Tuning a minibinder against an MmcQ/YjbR family DNA-binding protein

The target, an MmcQ/YjbR family DNA-binding protein: MDNWREVRETLREFALRLPESYEDHPWGDTVVKVNKKIFLFLGVDEPTEKWSPSVGVKLPESNGHALAVEGVKPSGYGLGRAGWVSIPLMGAGALPETEMLLDWVEESYRAVAPKRLVARLDAPSQNGLDAPSQNGDETARTGGQSL

The starting binder, 73 residues: SESDEELATKEEIEEFYNLIKKLMKKGDPESRDFLKALAMEPGLEEKVKNGKVSRSTIKKIISKLRRLLAENQ

This is the structural model for those sequences.
Amino acid sequence: MDNWREVRETLREFALRLPESYEDHPWGDTVVKVNKKIFLFLGVDEPTEKWSPSVGVKLPESNGHALAVEGVKPSGYGLGRAGWVSIPLMGAGALPETEMLLDWVEESYRAVAPKRLVARLDAPSQNGLDAPSQNGDETARTGGQSL
Amino acid sequence: SESDEELATKEEIEEFYNLIKKLMKKGDPESRDFLKALAMEPGLEEKVKNGKVSRSTIKKIISKLRRLLAENQ
């Protein structure tokens, strides 16, 4: 099993668990979006030997750290100016740790998503969950501390 | 408004899709970056799919696609 496929699938699964994220396939690339905006480029599903697997993320905070990693480059055509980087998933053993890649996917989501969705990531789930199993009322509309 | 702009022809749209497929197969980093930039263009995918893309827009993109396929890596 090629390690890059396993890493890519891990990133995809993590991204799809983020609030209101969904997958799309513009121009043949697999991407993950929130609010119609891309926050993760995953590449193509069927690469050839000449295709080098890579992912793209927007990193307003970690851009400099990411660019210091061997093989990571600013995305072209103006996207790098906006903080996007291209991260190779395959090469001479220079793959960043998956935990770091997951942190960067979340940073990209936070940079792209509406603030209300970002706030859901910051909300603590301290006593488990408010399962809607009772369905009594949906008073969770309050702007208070209903977290 | 876009009322006076000519819409792309079926032949231009077919060429666009064929060139996209070729660029995807080529797969080098610059080609992948261009496809990413293209995916970021607001509304472009819907306009092409529905035949509502302007001729000037699609011809500019076709020209870039041809250049990437012919001259570079």

The site had two aromatic loop residues, target W27 and Y77, and a hydrophobic patch formed by target I38, F41, L79 and W84. The binder's first three helices gathered around target W27, while helix 2 also covered target Y77 and the patch. All structures and outcomes here are computed predictions, untested by experiment. Below, target residues are always labelled as such, and "the parent" means the best design at the time.

Trial 1 was M24→F/F34→S. M24 in helix 1 lay against target W27 and G28, and F34 in helix 2 against target Y77. The predicted outcome was a loss of affinity. F24 kept only target G28. S34 still touched target Y77 and L68 joined it, but E30's hydrogen bond and A37's contact there disappeared. Either swap could have loosened the hold on an aromatic ring.

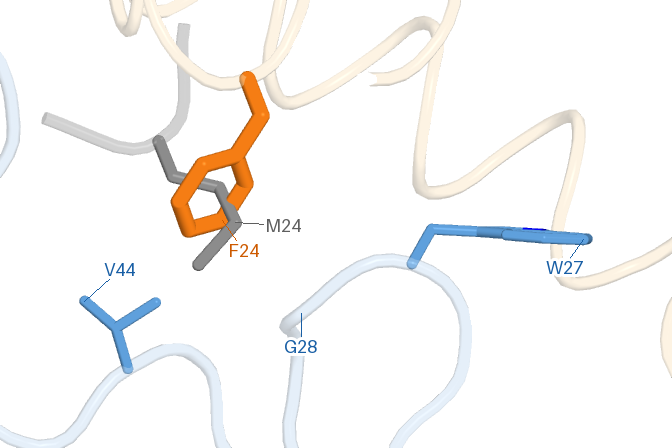
M24→F beside target W27, G28 and V44, with the old side chain gray, the new one orange and the target blue. The close-ups each come from a single predicted structure, whose polar contacts are dashed; the text goes by what most predictions agree on, which may be fewer bonds.

Trial 2 made the single swap M24→R at that same spot beside target W27 and G28. Predicted binding was better than the parent's, and the swap was kept. Arginine preserved both contacts and hydrogen-bonded to the backbone of target W27. Its long stem probably stood in for methionine while its tip added a polar anchor.

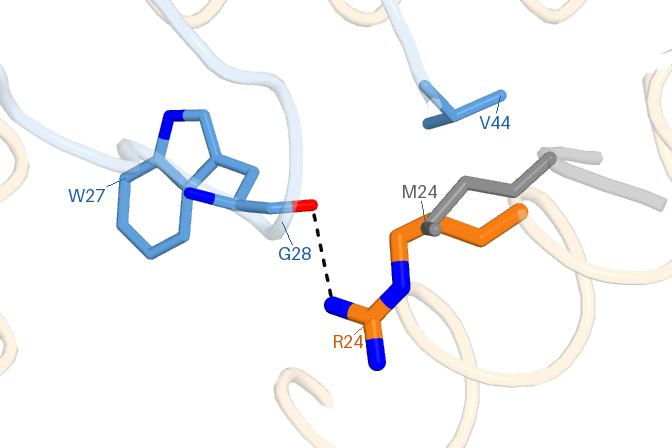
M24→R with target W27, G28 and V44.

Trial 3, G27→L, changed a loop glycine that grazed target T48, K50 and W51. This binder was predicted to bind about as strongly as the parent, which stayed. Leucine settled against target T48 and W51, and K36 bonded to target S86, but D28 left target K50. The changes may have cancelled out.

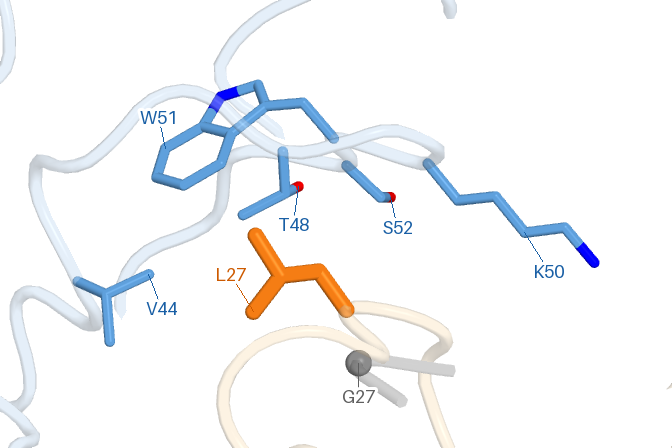
G27→L near target T48, K50 and W51.

Trial 4 was F16→Y/R32→K. F16 in helix 1 touched target W27, while R32 in helix 2 touched target W51 and formed a salt bridge with target D29. The prediction was a large loss of affinity. Both ring contacts survived, but the bridge and D28's contact with target K50 went. Lysine's shorter reach or tyrosine's added hydroxyl could have been responsible.

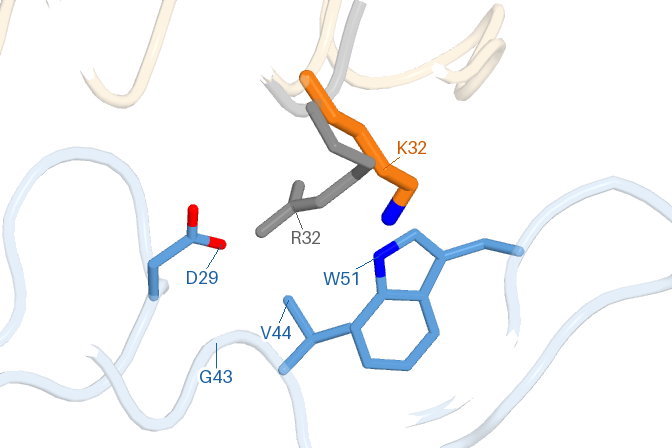
R32→K with target D29, V44 and W51.

Trial 5 was P29→Y/E45→L/V48→A. P29 in helix 2 touched target K50. In helix 3, E45 lay on target P26 and W27, near the similarly charged target D24, and V48 touched target W27. Modelled binding was worse than the parent's. Y29 shifted to target W51, L45 kept the packing, and A48 scarcely reached target W27. Lost bulk there may have outweighed any relief from charge repulsion.

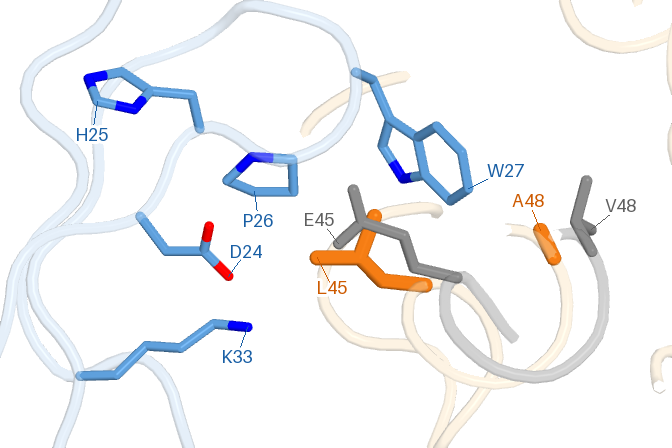
E45→L/V48→A near target D24, P26 and W27.

Trial 6, R24→Y/A37→W/A39→Y, replaced the arginine bonded to target W27 and two helix 2 alanines, which touched target Y77 and P26 respectively. The binder was predicted to bind far more weakly than the parent and could not be placed reliably. Large rings may not fit where the alanines sat, though the arginine was lost too.

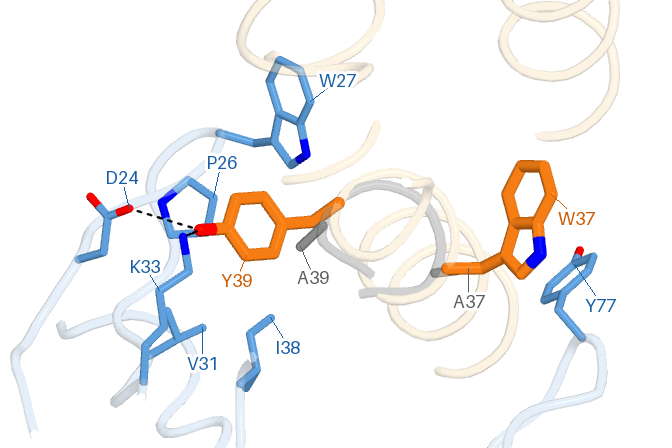
A37→W/A39→Y with target P26, W27, I38 and Y77.

Trial 7 was E30→Q/D33→M in helix 2. E30 hydrogen-bonded to target Y77, and D33 rested on target G76 and Y77. Predicted affinity fell. Q30 only brushed target Y77, M33 lost target G76, and D28 left target K50. The loop around target Y77 may prefer acidic partners, but the two swaps could not be separated.

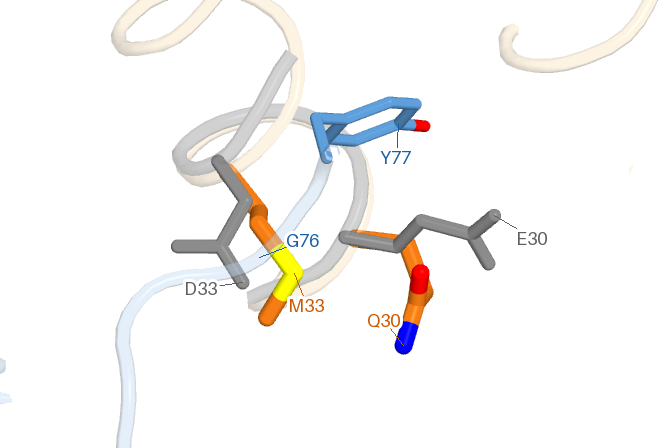
E30→Q/D33→M beside target G76 and Y77.

Trial 8 was L35→I/M40→I/E45→R. In helix 2, L35 grazed target W27 and D29, and M40 covered the hydrophobic patch. E45 still sat near target D24. Computed binding was better than the parent's, and all three swaps were carried forward. R45 formed a salt bridge with target D24, despite the nearby positive charge of target K33. I35 remained marginal, I40 lost target I38, and R24 and D33 gained bonds to the backbone of target G28 and G76 respectively. Turning repulsion into attraction is a plausible explanation, although it was not tested alone.

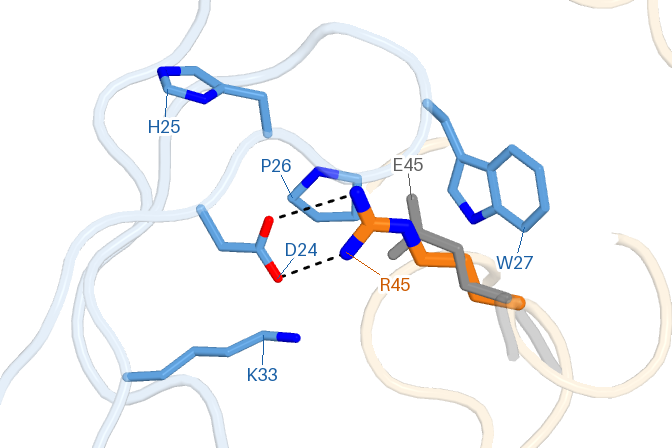
E45→R with target D24, P26, W27 and K33.

Trial 9 was E30→K/L38→F. E30 bonded to target Y77, and L38 in helix 2 held target W27 through packing and a backbone hydrogen bond. This variant was expected to bind much more weakly than the parent. No trustworthy pose emerged, so the charge reversal and crowding at target W27 both remain suspects.

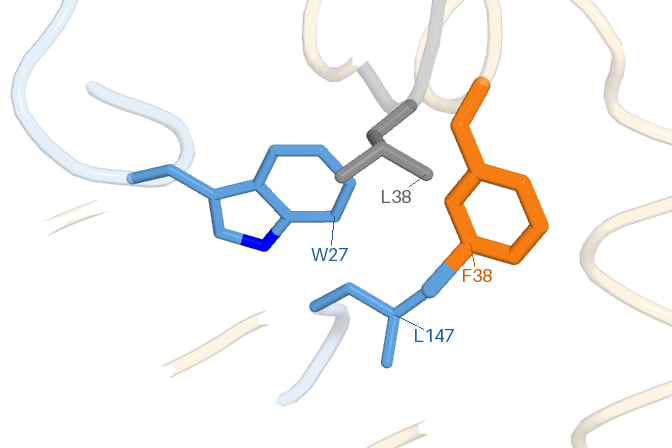
L38→F with target W27 and L147.

Trial 10 was R24→K/L44→E. R24 bonded to the backbone of target W27 and G28, and L44 in helix 3 leaned on target W27. The predicted outcome was a steep loss of affinity, with the binder's placement uncertain. Lysine may not reproduce arginine's paired bonds, and glutamate is probably a poor substitute for leucine against a tryptophan.

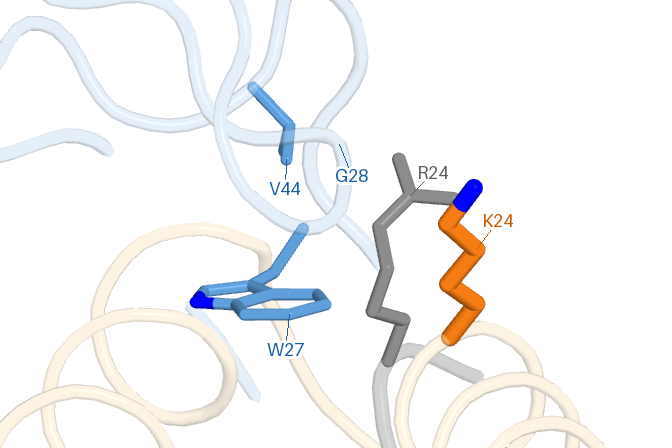
R24→K, with the variant laid onto the parent's pose, near target W27, G28 and V44.

Trial 11, I35→T, changed a residue in only glancing contact with target W27 and D29. Predicted binding was worse than the parent's. T35 still grazed target W27 and Y17 gained contact there, but R32 lost its bridge to target D29. A hydrophobic residue at 35 may help position its neighbors.

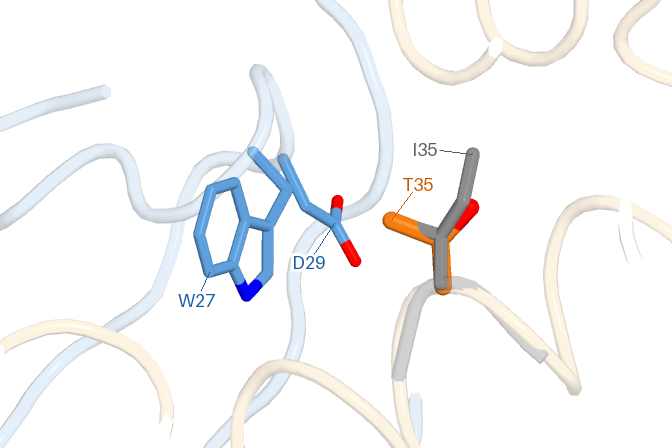
I35→T near target W27 and D29.

Trial 12 was K36→V, at a helix 2 lysine lying on target F41. The binder was predicted to bind more weakly than the parent. Valine kept that contact, and Y17, A37 and A39 gained packing, but D33 lost its bond to target G76. Valine's poor helix propensity may have disturbed the local geometry.

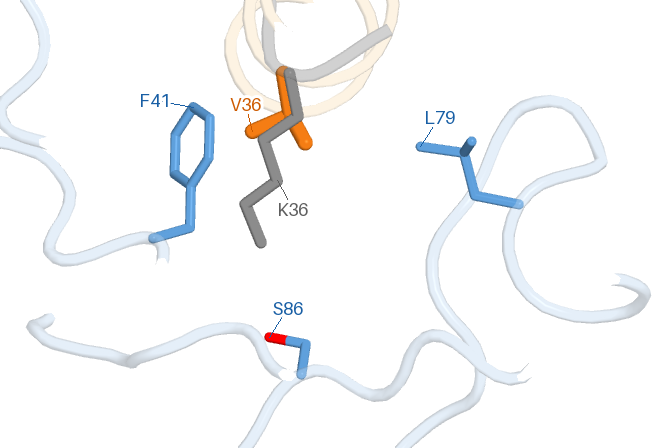
K36→V with target F41, L79 and S86.

Trial 13 was L38→W/I40→M. L38 held target W27, and I40 touched target F41, L79 and W84. Predicted affinity dropped sharply, and there was no dependable pose. Methionine had been tolerated at 40 in earlier parents, making the bulky tryptophan the likelier cause.

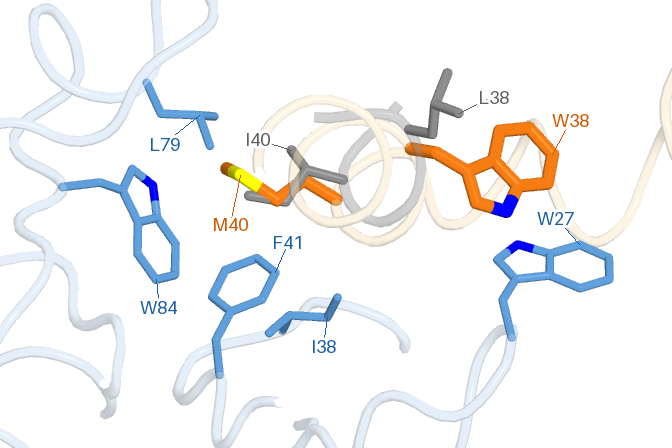
L38→W/I40→M with target W27, I38, F41, L79 and W84.

Trial 14 was K26→D/L44→E. K26 in helix 1 skimmed target T48 and K50, and L44 touched target W27. Modelled binding was far worse than the parent's. D26 made a backbone hydrogen bond to target K50 and R24 bridged to target D29, but E44 made no lasting contact and L38 lost its bond to target W27. Both variants carrying E44 fared badly, suggesting that this position should stay hydrophobic.

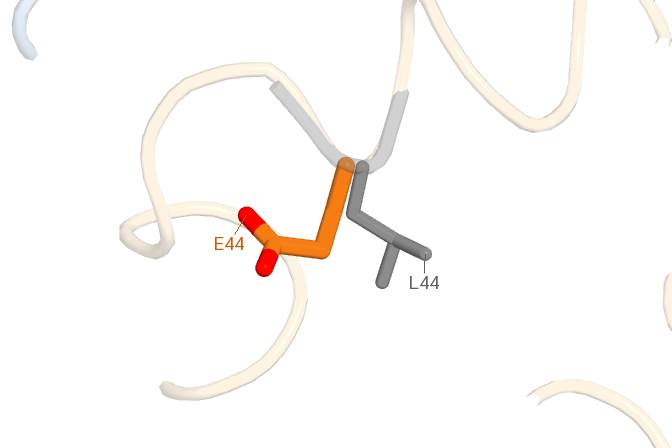
L44→E, with the old binder laid onto the new pose and no target residue close enough to draw.

Trial 15 was I40→L/K64→E. I40 sat on target F41, L79 and W84, and K64 in helix 4 on target Y77. This binder was predicted to bind more strongly than the parent and replaced it. L40 recovered target I38, while E64 gained a hydrogen bond to target Y77 as E30 lost its own. Fuller coverage of the patch, the new bonding partner or both could account for the gain.

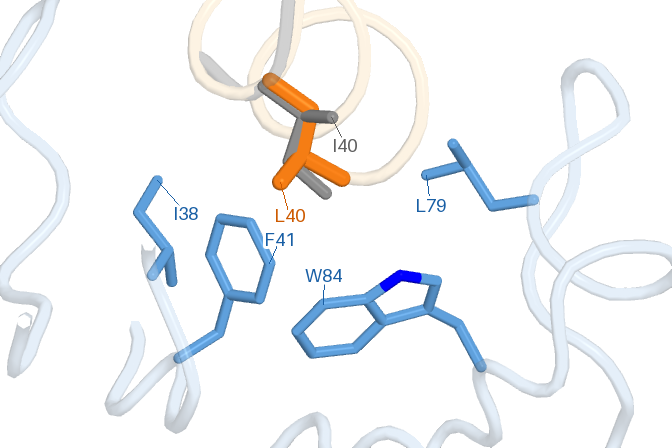
I40→L against target I38, F41, L79 and W84.

Trial 16 was D33→I. The aspartate lay along target S75, G76 and Y77 and bonded to that glycine's backbone. The prediction was a large loss of affinity. Isoleucine lost the bond and the contact with target S75, E30 left target Y77, and K36 lost a bond to target S86. The loop's backbone probably needs a small hydrogen-bond acceptor here.

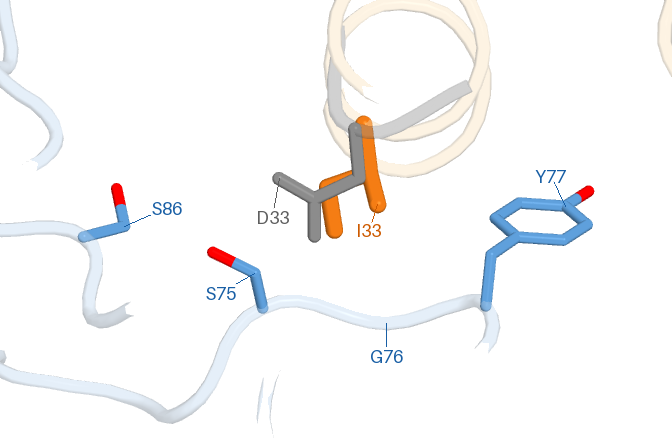
D33→I with target S75, G76, Y77 and S86.

Trial 17, F34→Q/E64→D, changed two residues touching target Y77, the glutamate also through a hydrogen bond. Computed binding was much worse than the parent's. Q34 stayed in contact but D64 did not, and D33 and V48 lost target S75 and W27 respectively. Aspartate was probably too short, and glutamine offers less hydrophobic surface than phenylalanine.

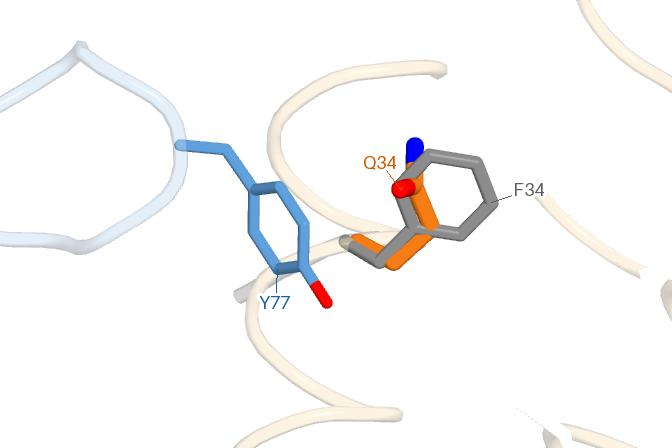
F34→Q beside target Y77.

Trial 18 was R32→K/I61→H. In this parent, R32 touched target W51 and bonded to the backbone of target S52, while I61 in helix 4 had no consistent target contact. The variant was predicted to bind more strongly, and both swaps were kept. K32 retained the backbone bond, added a hydrogen bond to target S54 and formed a salt bridge with target D45. D28 and P29 settled on target W51, and H61 stayed off the interface. Lysine had found no such partners in trial 4, so its value probably depended on the surrounding sequence, though H61 may have contributed indirectly.

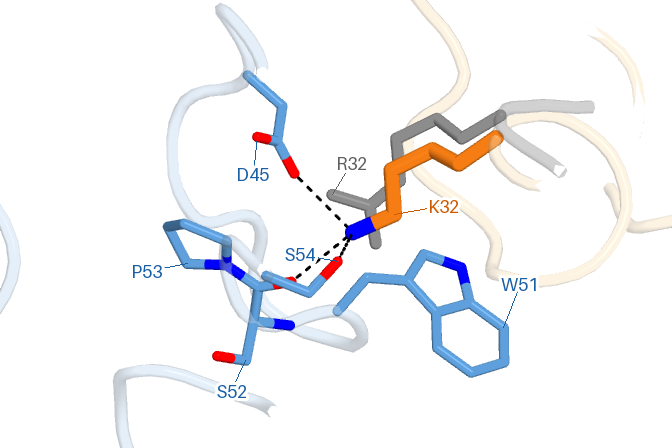
R32→K with target D45, W51, S52 and S54.

Trial 19 was F34→E/K36→R/E64→Q. F34 and E64 held target Y77, while K36 lay on target F41 and bonded to target S86. The predicted outcome was a loss of affinity. R36 traded that bond for a salt bridge with target D29 and bonds to target S54. E34 still touched target Y77, but Q64 hardly did, and E30 and A37 lost it. The weaker hold on that ring probably outweighed the new polar contacts.

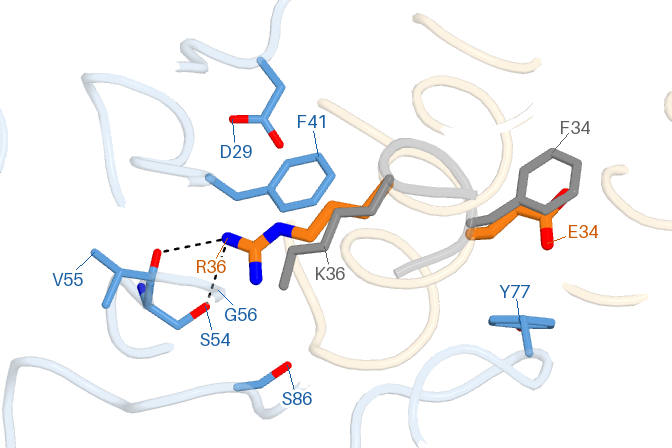
F34→E/K36→R with target D29, F41, S54, Y77 and S86.

The best design came from trial 18 and carried M24→R/R32→K/L35→I/M40→L/E45→R/I61→H/K64→E. It was predicted to bind far better than the starting binder, with a confidently modelled interface.

Its sequence: SESDEELATKEEIEEFYNLIKKLRKKGDPESKDFIKALALEPGLREKVKNGKVSRSTIKKHISELRRLLAENQ

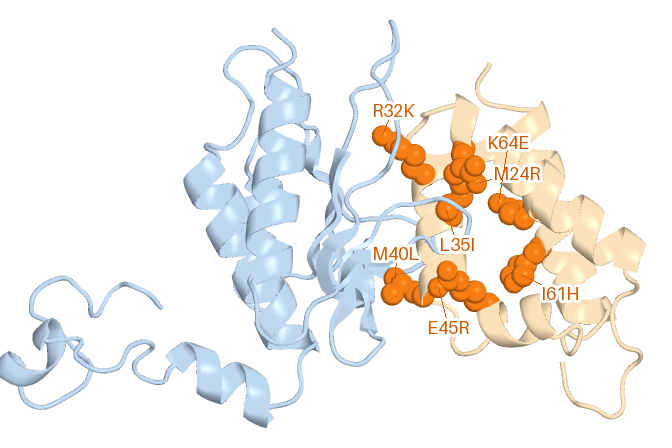
The final complex, with the target pale blue, the binder pale orange and side chains that differ from the start as orange spheres.

The predictions favor a hydrophobic cradle for target W27, built from F16, Y17, I20, L38, L44 and V48, with arginine at 24 bonding to that residue's backbone. Around target Y77 they favor aspartate at 33, phenylalanine at 34 and the reach of glutamate at 64. Leucine at 40 covers the hydrophobic patch, with lysine at 36 alongside and a hydrophobic residue at 35 in support. Arginine at 45 and lysine at 32 meet the negative charges of target D24 and D45 respectively. Of these preferences, only those at 24, 33, 35 and 36 rest on single swaps.

The predictions argue against isoleucine at 33, threonine at 35 and valine at 36. Less certainly, since the swaps came in groups, they also disfavor large rings at 37 to 39, an acid at 44, polar replacements for F34 and shorter side chains at 48 or 64. New polar contacts elsewhere did not rescue predicted binding when the hold on target W27 or Y77 slipped.